Student: The target is ribosome maturation factor RimM from an unclassified Spiroplasma.

Target sequence: MKFVKIGKVINTHALKGEVKIRCLMPKYERFFDANHDIYFYDSNNYTYEILTVVSSRSHKGDLLVKFKNYDYINDILFLKTQDLFQLSNNPHLVNDDEVENYIGLQVINVDDNSLIGEVIDYFITKAHGVFVIQTVIGEQKMLADVSQFIMNILWEQNTVYVKLMPNCKVKCN

Starting minibinder: SSEELKAIRLALFAGMEPFAEAGDTEGQYRVYEAFVEAFPQYADEIKGMYEQILIVFEELEIYERKQ

Co-folded model of the target and the binder:
Amino acid sequence: MKFVKIGKVINTHALKGEVKIRCLMPKYERFFDANHDIYFYDSNNYTYEILTVVSSRSHKGDLLVKFKNYDYINDILFLKTQDLFQLSNNPHLVNDDEVENYIGLQVINVDDNSLIGEVIDYFITKAHGVFVIQTVIGEQKMLADVSQFIMNILWEQNTVYVKLMPNCKVKCN
Amino acid sequence: SSEELKAIRLALFAGMEPFAEAGDTEGQYRVYEAFVEAFPQYADEIKGMYEQILIVFEELEIYERKQ
């Protein structure tokens, strides 16, 4: 298991524990959504440590991010200039060469194990990736590549497990 | 072509995204209309894309409100 650099803390922001983060690529901004875990390397202990995101917002092409348990500027000064990482096996960590690996995945509803369909395309927006699914009923469905909807990818089984919203207003007719 | 439709899907999503973030449903529709006008040979496909993109934004909004 490897750690992949996703961004860098540029500076502190204000007095209540926010930091300014520059993402290595725009697609990595999704790792700073609330309740996501990311990592920094603690060189004093030679270990990667977890940071849990409380909030993030855009600021002039960078992000302003607050981490759980770091409520004051003095608590996060140590993060200044630090690189930030994600686990290499994170299902949301994708580059352009890896996008085609999603095509052909079977899509299973995690709640009832039913077959939804097959991934036929994947594209990346500023905020996140989007799966395009050819459903077993013949319609095409799009599903955002965010942790709320994409539960797990089992590459050996050629399968992605997804969670659908219970009251989705899908008009497939 | 298949590659052209993939490019249109990405561009349509990107064009609608700022209006969705602003809650501007009319703006999203105007983007859709502009794409149909630009690519009339794909009008049916673009309509399907538009409908699915609206669903993606609705799902994200509902889920975020439950957080």

Tutor: Every structure and every change in binding here is a computed prediction, not a measurement.

Student: What happens in the first round, with glutamine in place of the binder's Glu59?

Tutor: Predicted binding is much stronger. Glu59, on helix 3, forms a salt bridge with target Lys141 and rests against Phe149 and Met165. Glutamine gives up the bridge, lies against target Leu143 and Phe149, and hydrogen-bonds to the backbone of Ala144. Its amide can donate a hydrogen bond as well as accept one, which probably suits exposed backbone better. This design becomes the baseline.

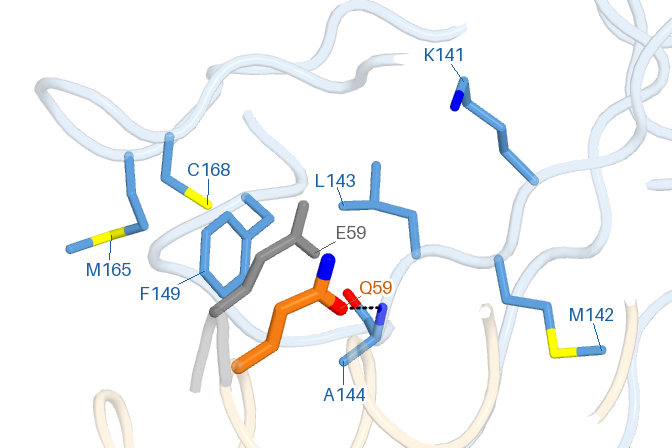
Glutamine in place of Glu59, with the old side chain gray, the new one orange, and target residues including Lys141, Ala144 and Phe149 blue. Only one of the repeated predictions is pictured each time, with dashes for its possible hydrogen bonds; the description keeps to bonds found in a majority of the models.

Student: And asparagine in place of Lys66?

Tutor: Predicted affinity increases. The lysine only grazes target Gln148, whereas the shorter asparagine hydrogen-bonds to it, though that need not be the cause of the gain. The edit joins the baseline.

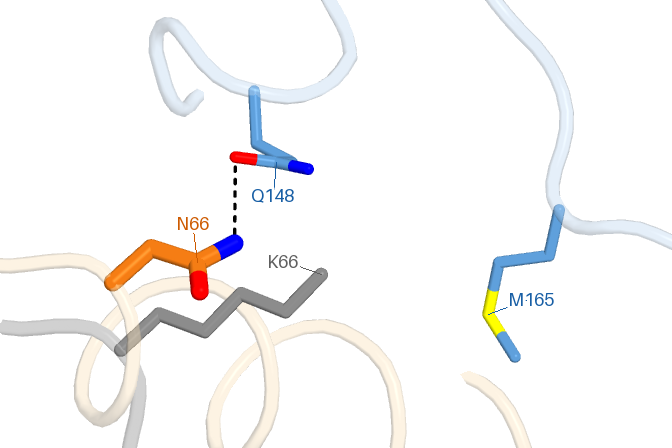
Asparagine in place of Lys66, near target Gln148 and Met165.

Student: What about leucine in place of Lys6, with phenylalanine in place of Glu21?

Tutor: The pair is predicted to bind far worse. On helix 1, Lys6 lies against target Asp121, which leucine hardly reaches, and phenylalanine loses Glu21's salt bridge to target Lys126. Both edits remove a charge that complements the target, so either could be responsible. Neither is kept.

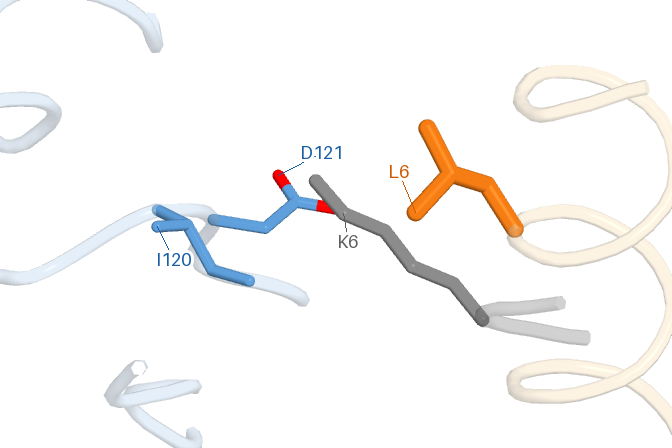
Leucine in place of Lys6, near target Ile120 and Asp121.

Student: How does tryptophan in place of Val56 fare?

Tutor: It is computed to be highly unfavorable. Valine nestles against target Val130 and Met142, while the tryptophan variant cannot be placed reliably. The large double ring probably overfills a spot suited to a small hydrophobic group. Valine stays.

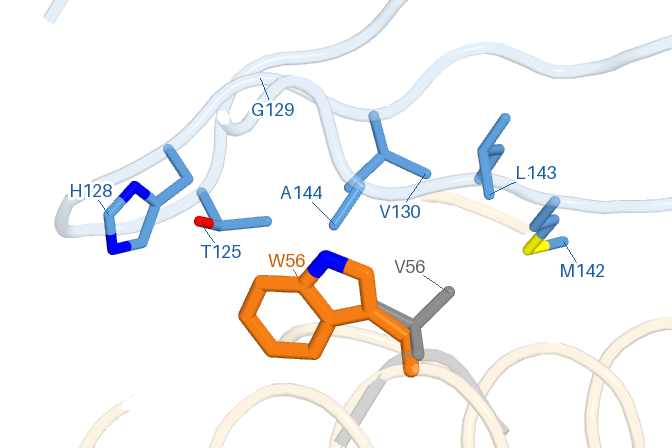
Tryptophan in place of Val56, overlaid on the earlier pose near target Val130 and Met142.

Student: And threonine in place of Glu64?

Tutor: Predicted binding is about the same. Glutamate just brushes target His128 and threonine has no lasting contact, so there seems little to lose. The baseline stands.

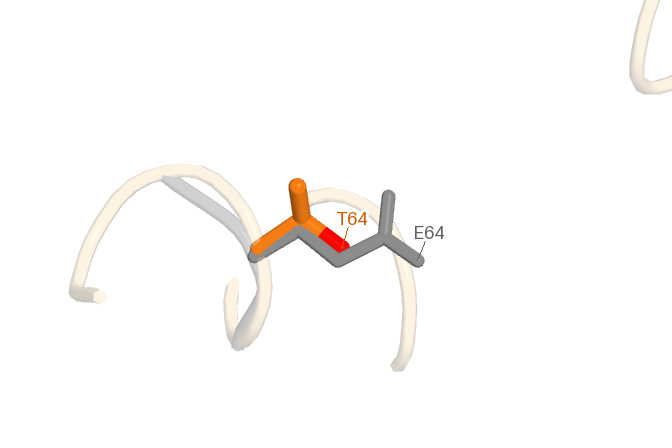
Threonine in place of Glu64, with the old binder overlaid on the new pose and no target residue close enough to draw.

Student: What does alanine in place of Leu10 do?

Tutor: Predicted affinity hardly moves. Leucine leans on target Phe123 and alanine loses that contact, which suggests it contributes little. Leucine is retained.

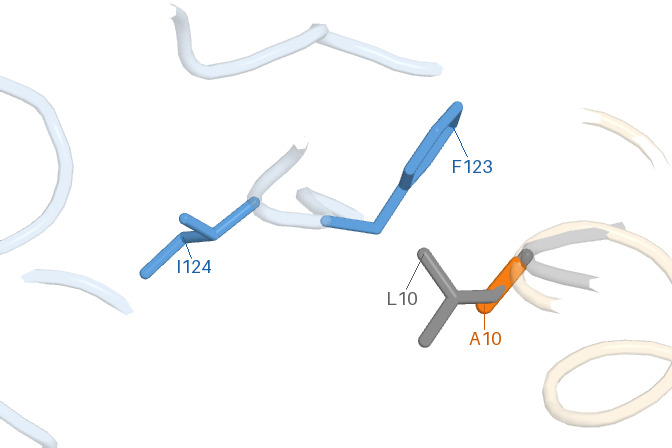
Alanine in place of Leu10, near target Phe123 and Ile124.

Student: And glutamine in place of Phe13?

Tutor: This is expected to be a much weaker binder. The phenylalanine ring sits against target Phe123 and Thr125, and with glutamine no dependable binding arrangement emerges. A flexible polar chain probably cannot replace that broad nonpolar surface. Phe13 stays.

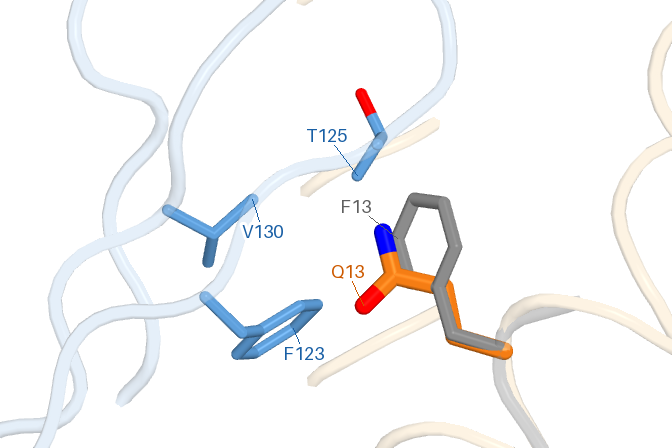
Glutamine in place of Phe13, overlaid on the earlier pose near target Phe123, Thr125 and Val130.

Student: What about arginine in place of Tyr29?

Tutor: The edit is computed to be neutral. Neither side chain at this helix 2 position makes sustained contact with the target, which may be why such different chemistry is tolerated. It is not carried forward.

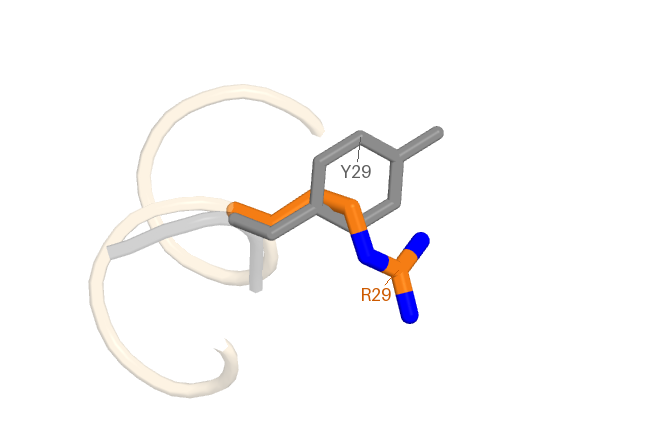
Arginine in place of Tyr29, with no target residue close enough to draw.

Student: And alanine in place of Asn66?

Tutor: Predicted binding is essentially unchanged. The hydrogen bond to target Gln148 gives way to a faint contact, while binder Ile62 gains contact with target Phe149. So the bond looks dispensable, and the earlier gain may owe more to removing lysine. The baseline keeps asparagine.

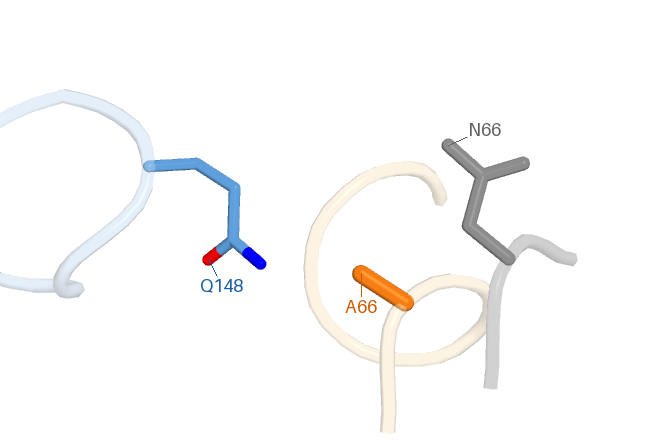
Alanine in place of Asn66, near target Gln148.

Student: How does the round go with phenylalanine in place of Leu10 and serine in place of Tyr63?

Tutor: Predicted affinity decreases. Phenylalanine meets target Phe123, as leucine does. Tyr63, on helix 3, spans target His128 and Val146, but serine reaches only Val146. Binder Gln59 also loses a hydrogen bond it makes in the baseline to the backbone of target Met142. Losing the tyrosine ring is a plausible cause, but the edits are not separated, and both are dropped.

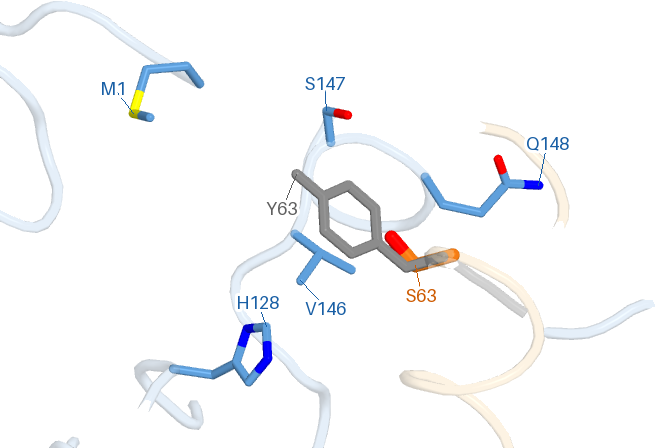
Serine in place of Tyr63, near target His128 and Val146.

Student: What about arginine in place of Tyr63?

Tutor: Predicted binding is much weaker. The variant has no trustworthy modelled position, so its contacts cannot be read. A long charged chain is presumably a poor substitute for a flat ring across target His128 and Val146. Tyrosine stays.

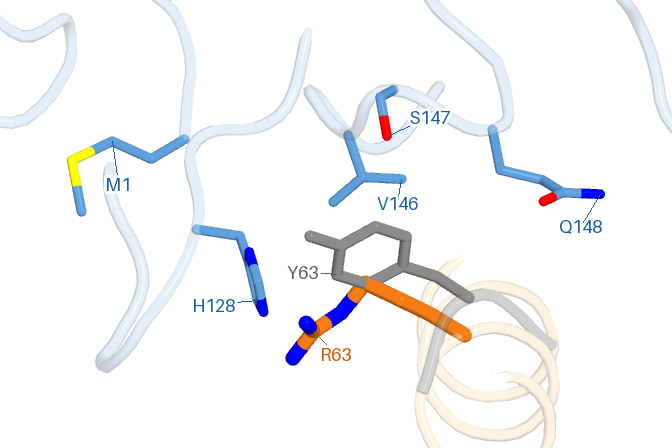
Arginine in place of Tyr63, overlaid on the earlier pose near target His128, Val146 and Gln148.

Student: And methionine in place of Ile53, with aspartate in place of Tyr63?

Tutor: Together they are computed to be strongly unfavorable. Methionine keeps isoleucine's contact with target Met142. Aspartate touches target Val146 and hydrogen-bonds to the backbone of Gln148, but loses His128, and binder Gln59 again loses its bond to target Met142. This fits a preference for the ring at position 63, though methionine may share the blame. Neither is kept.

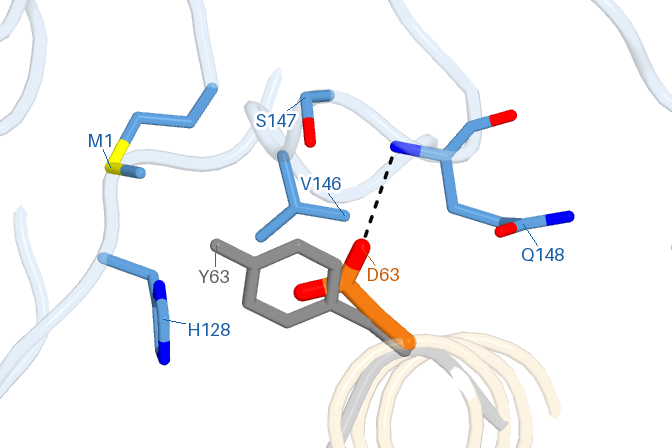
Aspartate in place of Tyr63, near target His128, Val146 and Gln148.

Student: What comes of aspartate in place of Glu17, with leucine in place of Gln59?

Tutor: Predicted affinity decreases sharply. In the baseline, Glu17 on helix 1 lies against target Lys126, and Gln59 bonds to the backbone of target Met142 and Ala144. The variant's placement is too uncertain to assign contacts. Leucine's side chain cannot make those bonds, a likely cost, but shortening Glu17 may matter too. The baseline holds.

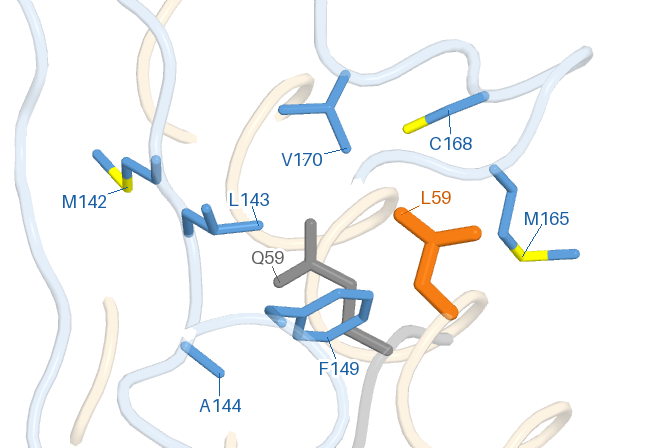
Leucine in place of Gln59, near target Met142, Ala144 and Phe149.

Student: And tyrosine in place of both Val56 and Gln59?

Tutor: That design is predicted to bind far worse. Tyr56 keeps valine's partners and hydrogen-bonds to target His128, while Tyr59 leaves target Met142 and Ala144 for the backbone of Met165. The binder shifts, and its Gln52 loses a bond to the backbone of target Met142. The added bulk seems to push the helix out of place despite the new contacts. Both edits are set aside.

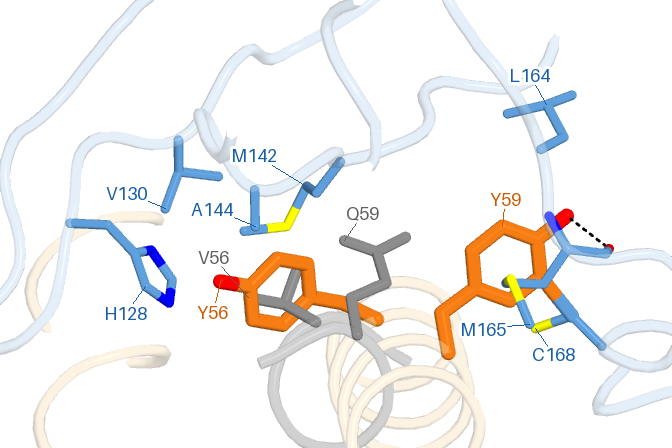
Tyrosine in place of Val56 and Gln59, near target His128, Met142 and Met165.

Student: What about leucine in place of Met49, with lysine in place of Glu64?

Tutor: This is expected to be a stronger binder. Both helix 3 positions actually lose contact: leucine only skims target Met142, which methionine rests against, and lysine lacks glutamate's light touch on target His128. Elsewhere, binder Lys6 gains a salt bridge with target Asp121 and binder Ile62 meets target Phe149, while some other packing is lost. The contacts do not clearly explain the gain or single out either edit. Both enter the baseline.

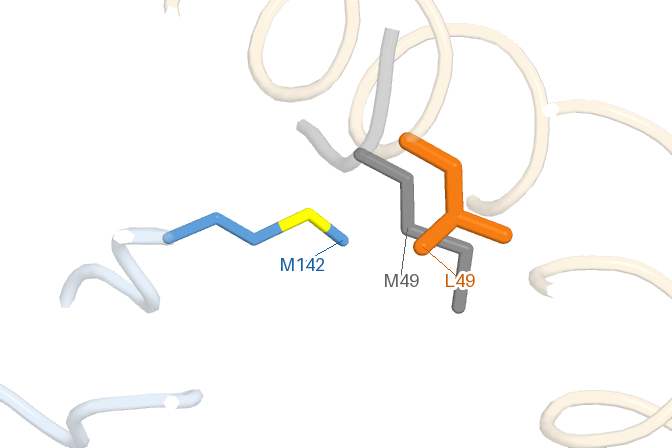
Leucine in place of Met49, near target Met142.

Student: And phenylalanine in place of Leu60?

Tutor: Predicted affinity stays level. Both side chains touch target His128, but the ring trades Ala144 for Ala127 and Val146, and binder Gln59 loses its bond to target Met142. Gains and losses may cancel. Leucine remains.

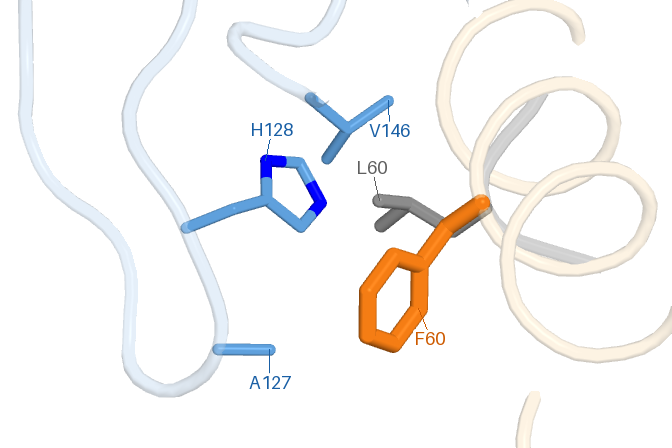
Phenylalanine in place of Leu60, with the old binder overlaid on the new pose near target Ala127, His128 and Val146.

Student: How about arginine in place of Leu10, with glutamate in place of Gln52?

Tutor: Predicted binding is far weaker. Leu10 now only grazes the target, whereas arginine forms a salt bridge with target Asp121. Glutamate keeps Gln52's backbone bond to target Met142 and adds a salt bridge with Lys141. However, binder Glu58 and Gln59 lose target Met165, and binder Ile62 loses target Phe149. That lost packing may outweigh the new charge pairs. Neither edit is kept.

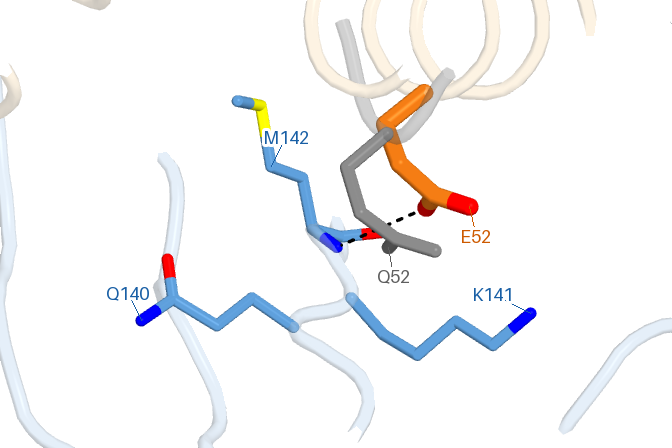
Glutamate in place of Gln52, near target Gln140, Lys141 and Met142.

Student: And arginine in place of Glu58, with tyrosine in place of Leu60?

Tutor: The pair is computed to be roughly neutral. Position 58 rests on target Met165 with either charge, perhaps through its carbon chain. Tyrosine behaves like phenylalanine, meeting target Ala127, His128 and Val146 while binder Gln59 loses its bond to target Met142. The baseline is unchanged.

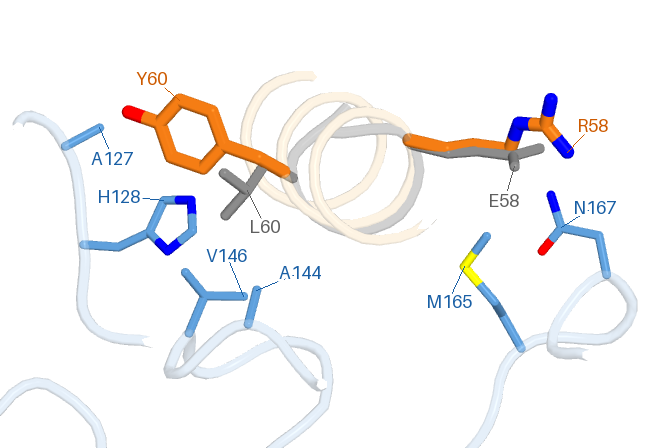
Tyrosine in place of Leu60 and arginine in place of Glu58, near target His128, Val146 and Met165.

Student: What does arginine in place of Leu10 do alone?

Tutor: It is predicted to bind worse. Where leucine brushes target Phe123 and Ile124, arginine bridges to Asp121, bonds to the backbone of Tyr122 and lies against Phe123. These contacts do not explain the loss, though stripping water from a charged group can be costly. The larger drop when Gln52 also becomes glutamate suggests that edit adds its own penalty. Leucine stays.

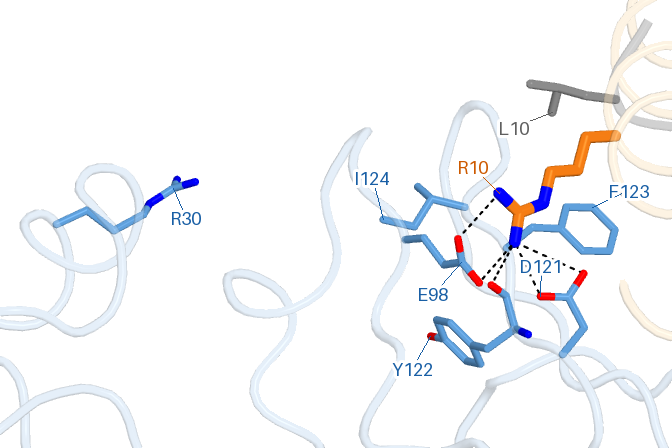
Arginine in place of Leu10, near target Asp121, Tyr122 and Phe123.

Student: Which design is best overall?

Tutor: The one carrying Leu49, Gln59, Lys64 and Asn66. It is predicted to bind far better than the start, with a confidently modelled interface.

Final sequence: SSEELKAIRLALFAGMEPFAEAGDTEGQYRVYEAFVEAFPQYADEIKGLYEQILIVFEQLEIYKRNQ

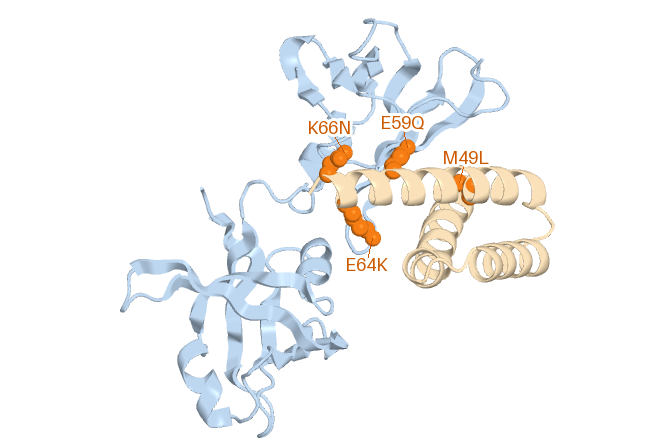
The final complex, with the target pale blue, the binder pale orange and side chains that differ from the start as orange spheres.

Student: So what does this target want from a binder?

Tutor: On helix 3, the predictions favor neutral amides that bond to the target's backbone: Gln59 to Met142 and Ala144, and probably Gln52 to Met142. They favor compact Val56 against target Val130 and Met142, and two aromatic rings, Tyr63 across target His128 and Val146 and, on helix 1, Phe13 against target Phe123 and Thr125. Binder Lys6 and Arg9 supply positive charge beside target Asp121, though neither is varied alone. Leu49 and Lys64 are favored as a pair, position 66 accepts asparagine or alanine, and position 60 accepts leucine or an aromatic ring.

The predictions argue against bulk at binder position 56, trading the rings at 13 or 63 for polar or charged chains, arginine at 10, and making both Lys6 and Glu21 hydrophobic. Extra salt bridges alone do not ensure stronger predicted binding.